Designing a minibinder against hemoglobin-1

A small serine, able both to form hydrogen bonds and to let larger side chains pack close, lay in the middle of a mostly helical site on hemoglobin-1 from the clam Phacoides pectinatus.

Target sequence: MSLSAAQKDNVKSSWAKASAAWGTAGPEFFMALFDAHDDVFAKFSGLFKGAAKGTVKNTPEMAAQAQSFKGLVSNWVDNLDNAGALEGQCKTFAANHKARGISAGQLEAAFKVLAGFMKSYGGDEGAWTAVAGALMGMIRPNM

Starting minibinder, 63 residues: MTDDEKRRVLLEIFAEIFAEHNTILESEFIKLVKERVGDRFEVSDEDIKDLLWDYGENVVKDK

Co-folded model of the target and the binder:
């Protein structure tokens, strides 16, 4: 992991702000992702029982997905200084998403949307992009 | 209870447990789901695992 201390500090502090508001921010993030990438939304068709994109924001399905994702990102952020832990988590993450038919490119697209989204919470887009690159370096070999 | 009502209750419980944990072992998750369902309806381990397939971002398989 080659992130600077300042980058790690920014990611931790901005995530703390976003996660504190994740009941609202989480569904907003997923809607931003789905609006930017129709192919990503298509992978959630089973989860949303075929519902149209315009109807999914305020659903129990979205609440569960958003909170599950919050836990995942929180665990990554908590382990930015523990490359062994991150590698183990990324191997599991890659296997799970490969099993769902989700491509490395779709995961990368989601990280890119997240990096932009975090600007509203004081996130430096460069710092979040660097974290995403490090995670993708561990994810891609296991896809 | 209808299957749709049971599913809604399960998803609400999933969201509650996920909000309380960064990560959780699958066996512990299943235990908590069954505890929160209580006597309201029967749910099997397989029912929980099938629903979890779509949501398990932060759930870790037991070794």
């Amino acid at each position: 992991m080659s992130l600077s201390a300042a980058q790690k500090d920014n990611v931790k502090s901005s995530w703390a702000k976003a996660s504190a508001a994740w009941g609202t921010a989480g569904p907003e993030f997923f809607m931003a992702l789905f609006d930017a990438h129709d192919d990503v939304f298509a992978k959630f068709s089973g989860l949303f029982k075929g519902a149209a994109k315009g109807t999914v924001k305020n659903t129990p399905e979205m609440a569960a997905q958003a909170q599950s994702f919050k836990g995942l990102v929180s665990n990554w952020v908590d382990n930015l200084d523990n490359a062994g832990a991150l590698e183990g988590q990324c191997k599991t993450f890659a296997a799970n998403h490969k099993a769902r038919g989700i491509s490395a490119g779709q995961l990368e697209a989601a990280f890119k949307v997240l990096a932009g989204f975090m600007k509203s919470y004081g996130g430096d887009e460069g710092a979040w992009t660097a974290v995403a690159g490090a995670l993708m370096g561990m994810i891609r070999p296991n896809m | 209870m209808t299957d749709d009502e049971k599913r809604r209750v399960l998803l609400e419980i999933f969201a509650e447990i996920f909000a309380e944990h960064n990560t959780i072992l699958e066996s512990e998750f299943i235990k908590l789901v069954k505890e929160r369902v209580g006597d309201r309806f029967e749910v099997s381990d397989e029912d929980i695992k099938d629903l979890l397939w779509d949501y398990g971002e932060n759930v870790v398989k037991d070794k």

All structures and outcomes were computed, with nothing measured in a laboratory. Each design was made from the best one so far, called the working design, and compared with it. Residues belong to the binder unless assigned to the target.

Design 1. Arg7Gln replaced a first-helix arginine that formed a salt bridge with target Glu61, and Asn58Gln lengthened a loop residue hydrogen-bonded to target Ser68. The binder's predicted hold on the target was weaker. Gln7 only grazed the surface, while Gln58 kept its packing but lost its hydrogen bonds. Either loss could have been responsible.

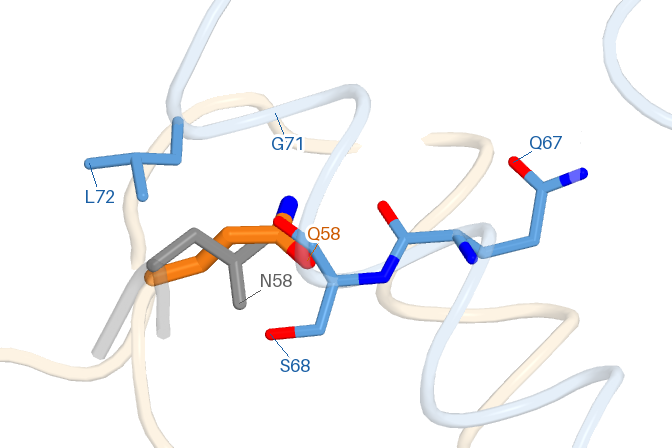
Asn58Gln is shown near target Ser68 and Gly71, with the old side chain gray, the new one orange and target residues blue. In every panel, a dashed line is a polar contact in that particular model; the description keeps to bonds found in a majority of the models.

Design 2. Thr23Ser trimmed a loop residue resting against target Asn75, and Asp50Glu lengthened a third-helix residue with no steady target contact. Predicted binding was enhanced, and this became the working design. Ser23 scarcely reached target Asn75, Glu50 stayed off the interface, and Asn22 lost its hydrogen bond to target Asp78, so the contacts did not explain the gain.

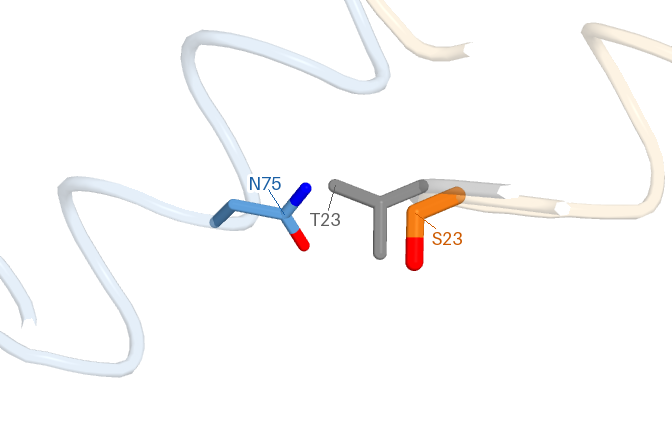
Thr23Ser is shown beside target Asn75.

Design 3. Phe18Tyr altered a first-helix ring lying against target Ala64, Gln67 and Ser68. Glu57Tyr replaced a loop carboxylate bonded to target His97 and Arg100. Against the working design, the variant ranked lower for predicted binding. Tyr18 kept the same partners, while Tyr57 reached target Gln65, Phe69 and Leu72 but gave up the salt bridge to target Arg100. Its bulk, or the added hydroxyl at position 18, may have fitted poorly.

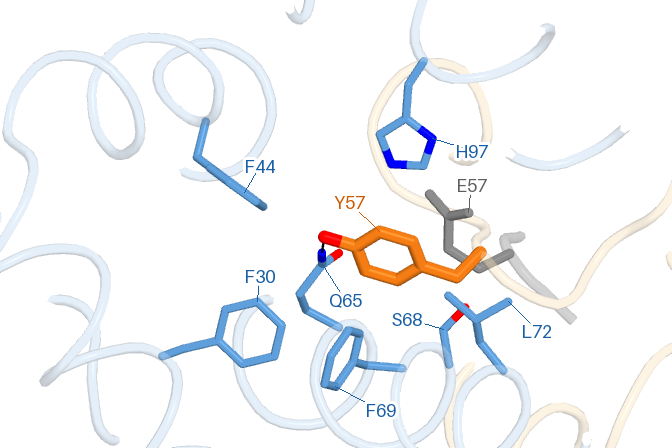
Glu57Tyr is shown among target Gln65, Ser68, Phe69, Leu72 and His97.

Design 4. Arg7Ile, Ser23Pro and Glu57Asp changed the residues facing target Glu61, Asn75 and Arg100, respectively. The computed effect on binding was strongly unfavorable. The binder could not be placed reliably, leaving its new contacts unknown. Isoleucine lacks a charge, proline restricts the backbone and aspartate has less reach than glutamate, so any of them might have contributed.

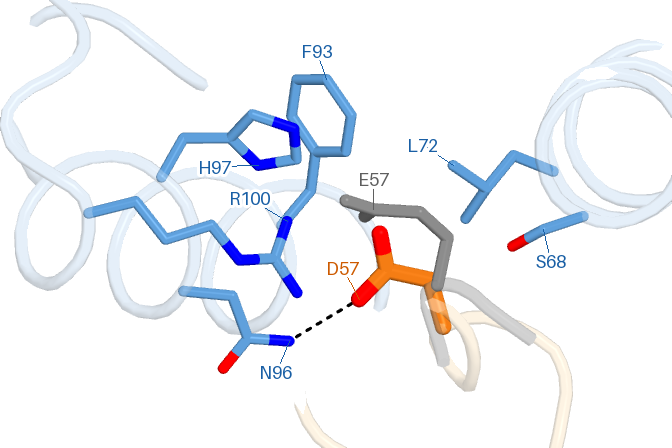
Glu57Asp is shown with target Ser68, His97 and Arg100.

Design 5. Glu12Ser and Ala15Ile changed the first helix, where Glu12 brushed target Pro60 and Ala15 sat against target Ala63 and Ala64. Ser23Asp changed the loop beside target Asn75. The modelled hold was much weaker. Ser12 had no steady contact, Ile15 kept alanine's partners, and Asp23 gained a hydrogen bond to target Asn75. Phe18 lost contact with target Ala64, suggesting that the branched isoleucine may have crowded the helices.

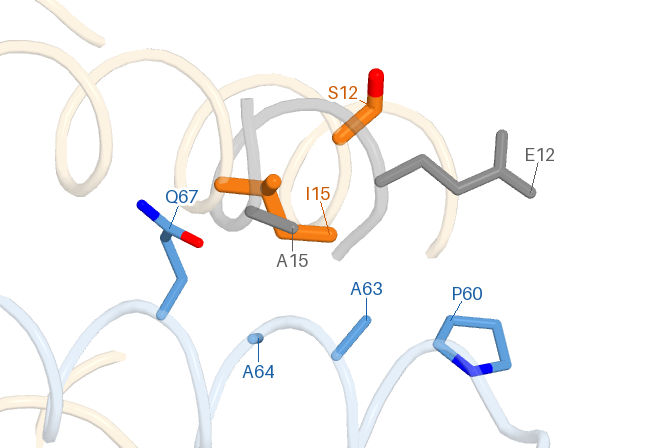
Ala15Ile and Glu12Ser are shown with target Pro60, Ala63, Ala64 and Gln67.

Design 6. Arg7Glu reversed the charge facing target Glu61 and Lys49, and Phe14Tyr modified a first-helix ring that just reached target Ala64. Predicted binding was greatly diminished, and no dependable arrangement of the complex emerged. Repulsion between Glu7 and target Glu61 was a plausible cause, though the tyrosine could not be excluded.

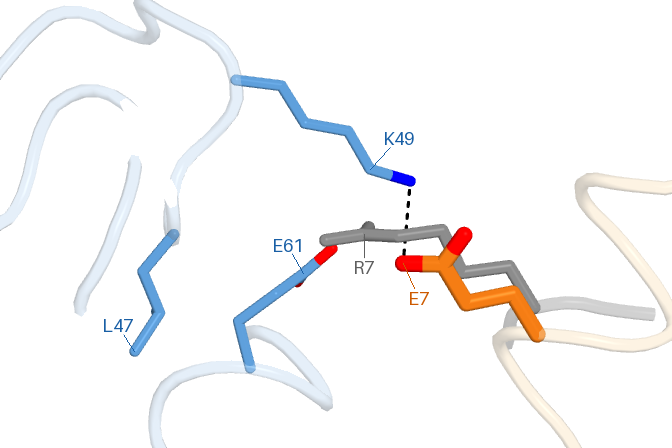
Arg7Glu is shown with target Leu47, Lys49 and Glu61.

Design 7. Arg8Lys and Glu12Pro changed first-helix residues that touched target Pro60, the glutamate only lightly. The variant ranked below the working design for predicted binding. Neither new residue kept a steady contact, and Asp4 lost a salt bridge to target Lys49. Proline lacks the backbone hydrogen used in helical bonding and may have distorted this stretch.

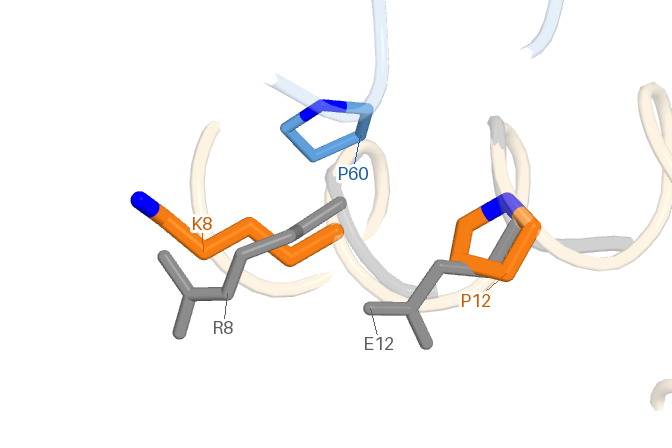
Arg8Lys and Glu12Pro are shown near target Pro60.

Design 8. Asn22Pro changed a loop residue with a backbone hydrogen bond to target Asn75. Tyr55Ser removed a third-helix ring nestled among target Leu47, Glu61, Ala64 and Gln65. The expected effect on binding was highly unfavorable. The binder's position became uncertain, perhaps because serine could not fill the ring's space or because proline strained the loop.

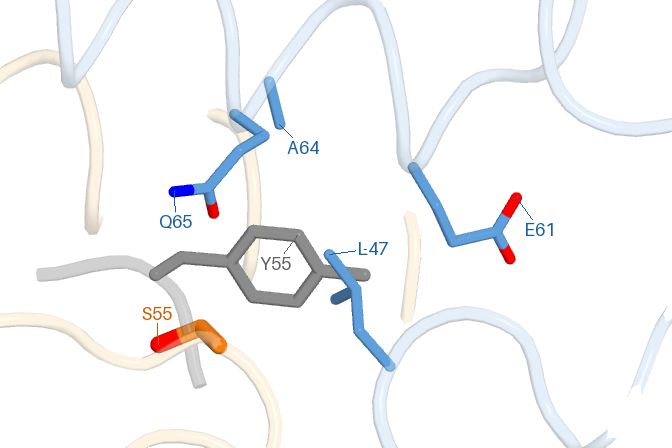
Tyr55Ser is shown with target Leu47, Glu61, Ala64 and Gln65.

Design 9. Glu57Gln neutralized the partner of target His97 and Arg100, and Asn58Tyr replaced an amide hydrogen-bonded to target Ser68. The predicted hold was stronger, and both substitutions entered the working design. Gln57 only skimmed target His97, Tyr58 leaned on target Ser68, and Asn22 gained packing against target Gly71. The salt bridge to target Arg100 was evidently dispensable here, although the contacts gave no clear reason for the improvement.

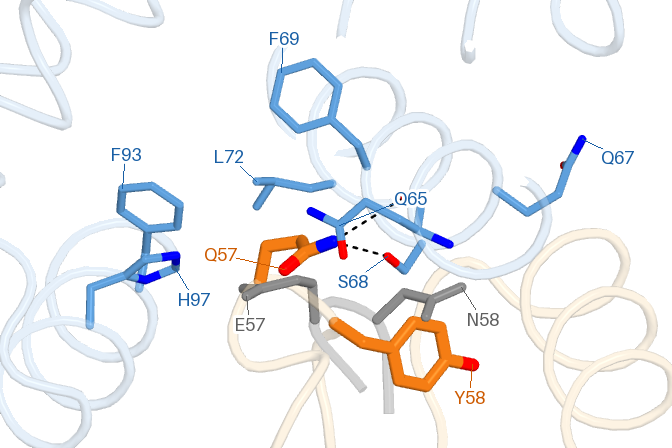
Glu57Gln and Asn58Tyr are shown with target Gln65, Ser68, Leu72 and His97.

Design 10. Trp53Ala removed a third-helix ring lying on target Arg100, and Tyr58Asn restored the original residue beside target Ser68. Computed binding was diminished. Ala53 made no steady contact, while Asn58 and Gln57 regained hydrogen bonds to target Ser68. Those bonds apparently did not offset the removal of the aromatic side chains in this setting.

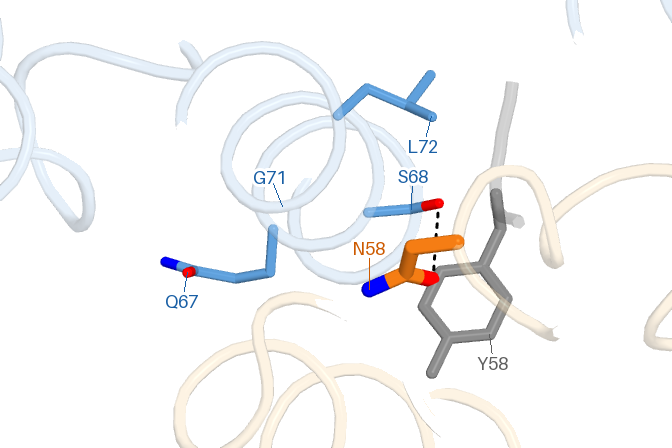
Tyr58Asn is shown with target Gln67, Ser68, Gly71 and Leu72.

Design 11. Leu52Val, at a third-helix position with no steady target contact, accompanied Trp53Ala and Tyr58Asn, which again removed the rings touching target Arg100 and Ser68. The variant ranked above the working design for predicted binding and replaced it. Val52 and Ala53 stayed off the interface, and Asn58 rested against target Ser68. Glu12 settled onto target Pro60 and Ala19 gained a backbone hydrogen bond to target Lys70, while Arg7 and Asn22 lost hydrogen bonds. Only Leu52Val distinguished this from design 10, so it made the difference, possibly by adjusting how the binder's helices fitted together.

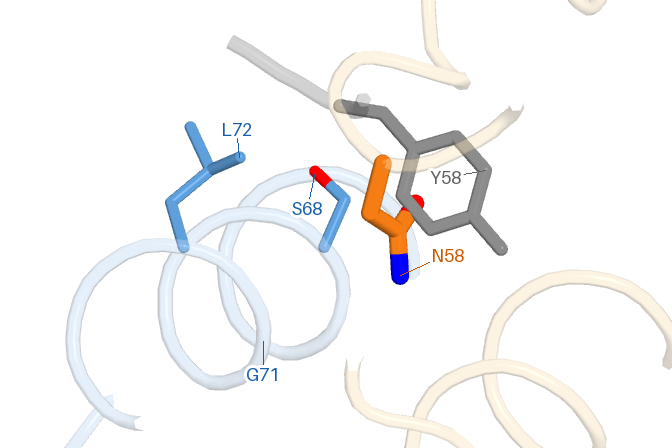
Tyr58Asn is shown beside target Ser68, Gly71 and Leu72.

Design 12. Asp39Gly, in a loop, and Ala53Val, in the third helix, replaced residues without steady target contacts. The predicted effect on binding was roughly neutral, and neither was kept. The new residues also stayed clear of the target, which probably explained the tolerance, although Ala19, Tyr55 and Gln57 lost some interactions.

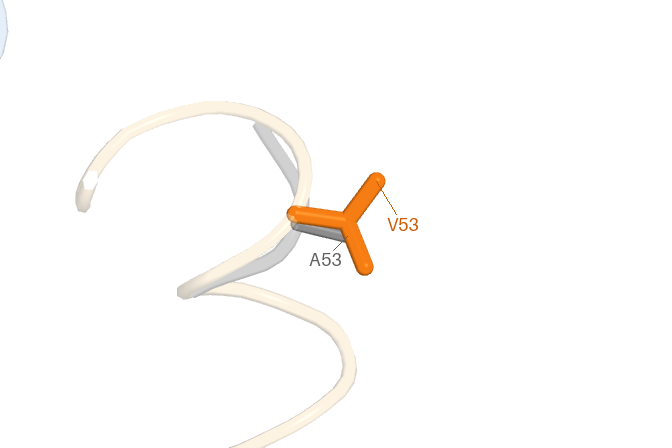
Ala53Val is shown with no target residue near enough to draw.

Design 13. Asn22Pro and Ser23Asn altered the loop where Asn22 lay against target Gly71 and Ser74, and Ser23 grazed target Asn75. The modelled hold was far weaker, and the binder had no reliable placement. Design 8 had also carried Pro22, which cast suspicion on a rigid residue here, but neither design isolated it.

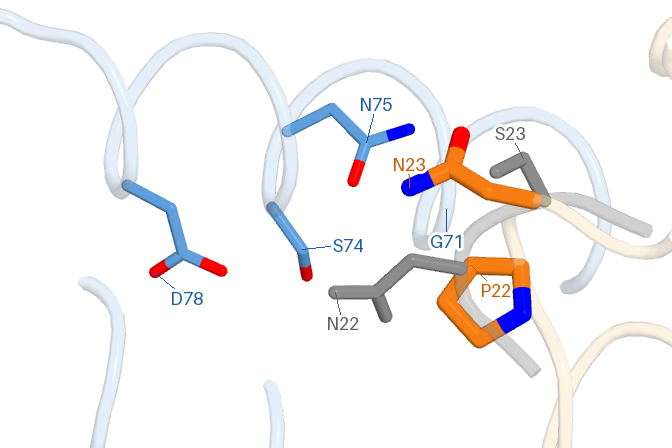
Asn22Pro and Ser23Asn are overlaid on the earlier design's pose, near target Gly71, Ser74, Asn75 and Asp78.

Design 14. Ser23Ala and Asn58Phe replaced polar residues beside target Asn75 and Ser68, while Tyr55Phe removed the hydroxyl from a tyrosine now hydrogen-bonded to the backbone of target Leu47. Predicted binding was sharply diminished. Phe55 kept much of the packing but lost that bond, and Ala23 and Phe58 made only glancing contact. The missing hydroxyl may have mattered, as may the loss of Gln57's hydrogen bond to target Gln65.

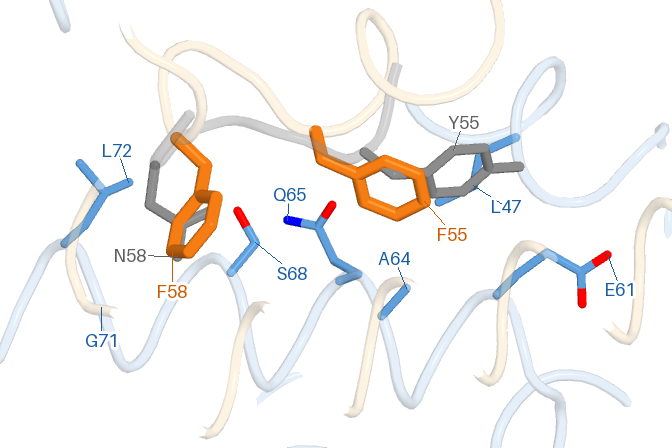
Tyr55Phe and Asn58Phe are shown with target Leu47, Glu61, Ala64, Gln65 and Ser68.

Design 15. Arg8Met changed a residue resting on target Pro60, and Tyr55Ile replaced the ring set against target Leu47, Glu61 and Ala64. Compared with the working design, the variant ranked lower for computed binding. Met8 still touched target Pro60. Ile55 occupied much the same patch as tyrosine but lacked its hydrogen bonds to target Leu47 and Ser68, suggesting that nonpolar packing alone was an incomplete replacement.

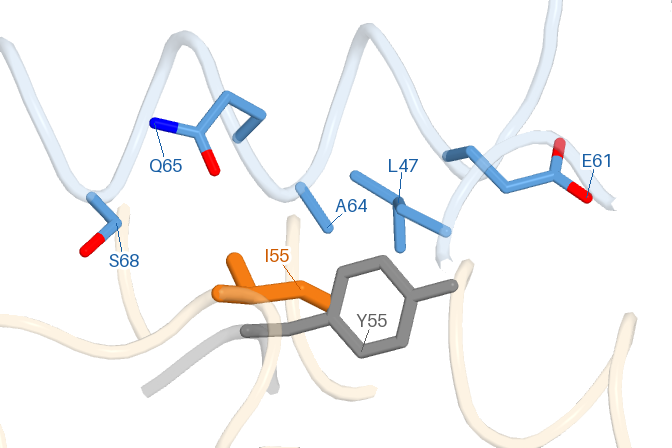
Tyr55Ile is shown among target Leu47, Glu61, Ala64, Gln65 and Ser68.

Design 16. Arg7Glu replaced the salt-bridge partner of target Glu61, and Ala15Ser added a hydroxyl beside target Ala63. The predicted effect on binding was strongly unfavorable. Glu7 paired with target Lys49 but sat near the like charge of target Glu61. Ser15 hydrogen-bonded to the backbone of target Ala64, while Ala19 lost its contacts. As in design 6, charge repulsion was a likely contributor, though not an isolated one.

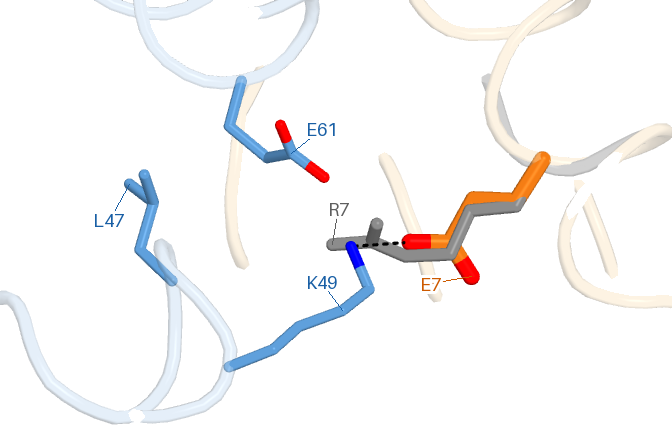
Arg7Glu is shown near target Leu47, Lys49 and Glu61.

Design 11 was the best overall, with a confidently modelled interface and far better predicted binding than the start. It carried Thr23Ser, Asp50Glu, Leu52Val, Trp53Ala and Glu57Gln, with position 58 returned to asparagine.

Final sequence: MTDDEKRRVLLEIFAEIFAEHNSILESEFIKLVKERVGDRFEVSDEDIKELVADYGQNVVKDK

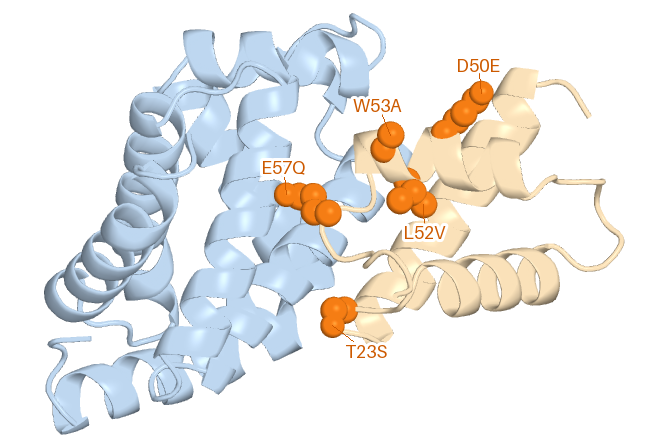
The final complex is shown with the target pale blue, the binder pale orange and side chains differing from the start as orange spheres.

The predictions favored a first helix with arginine at position 7 facing target Glu61, and with Arg8, Leu11 and Glu12 gathered around target Pro60. Small alanines at 15 and 19 and an aromatic Phe18 continued the interface across target Ala63, Gln67 and Ser68. Position 55 was best served by tyrosine, which offered both a ring and a hydrogen bond to target Leu47. Neutral amides at 57 and 58 suited the surface around target Gln65 and Ser68, and Val52 helped without steady target contact.

Because substitutions came in groups, the cautions remained inferences. The predictions disfavored designs that removed or reversed the charge at 7, enlarged Ala15, replaced Tyr55, or put proline into the first helix or the loop after it.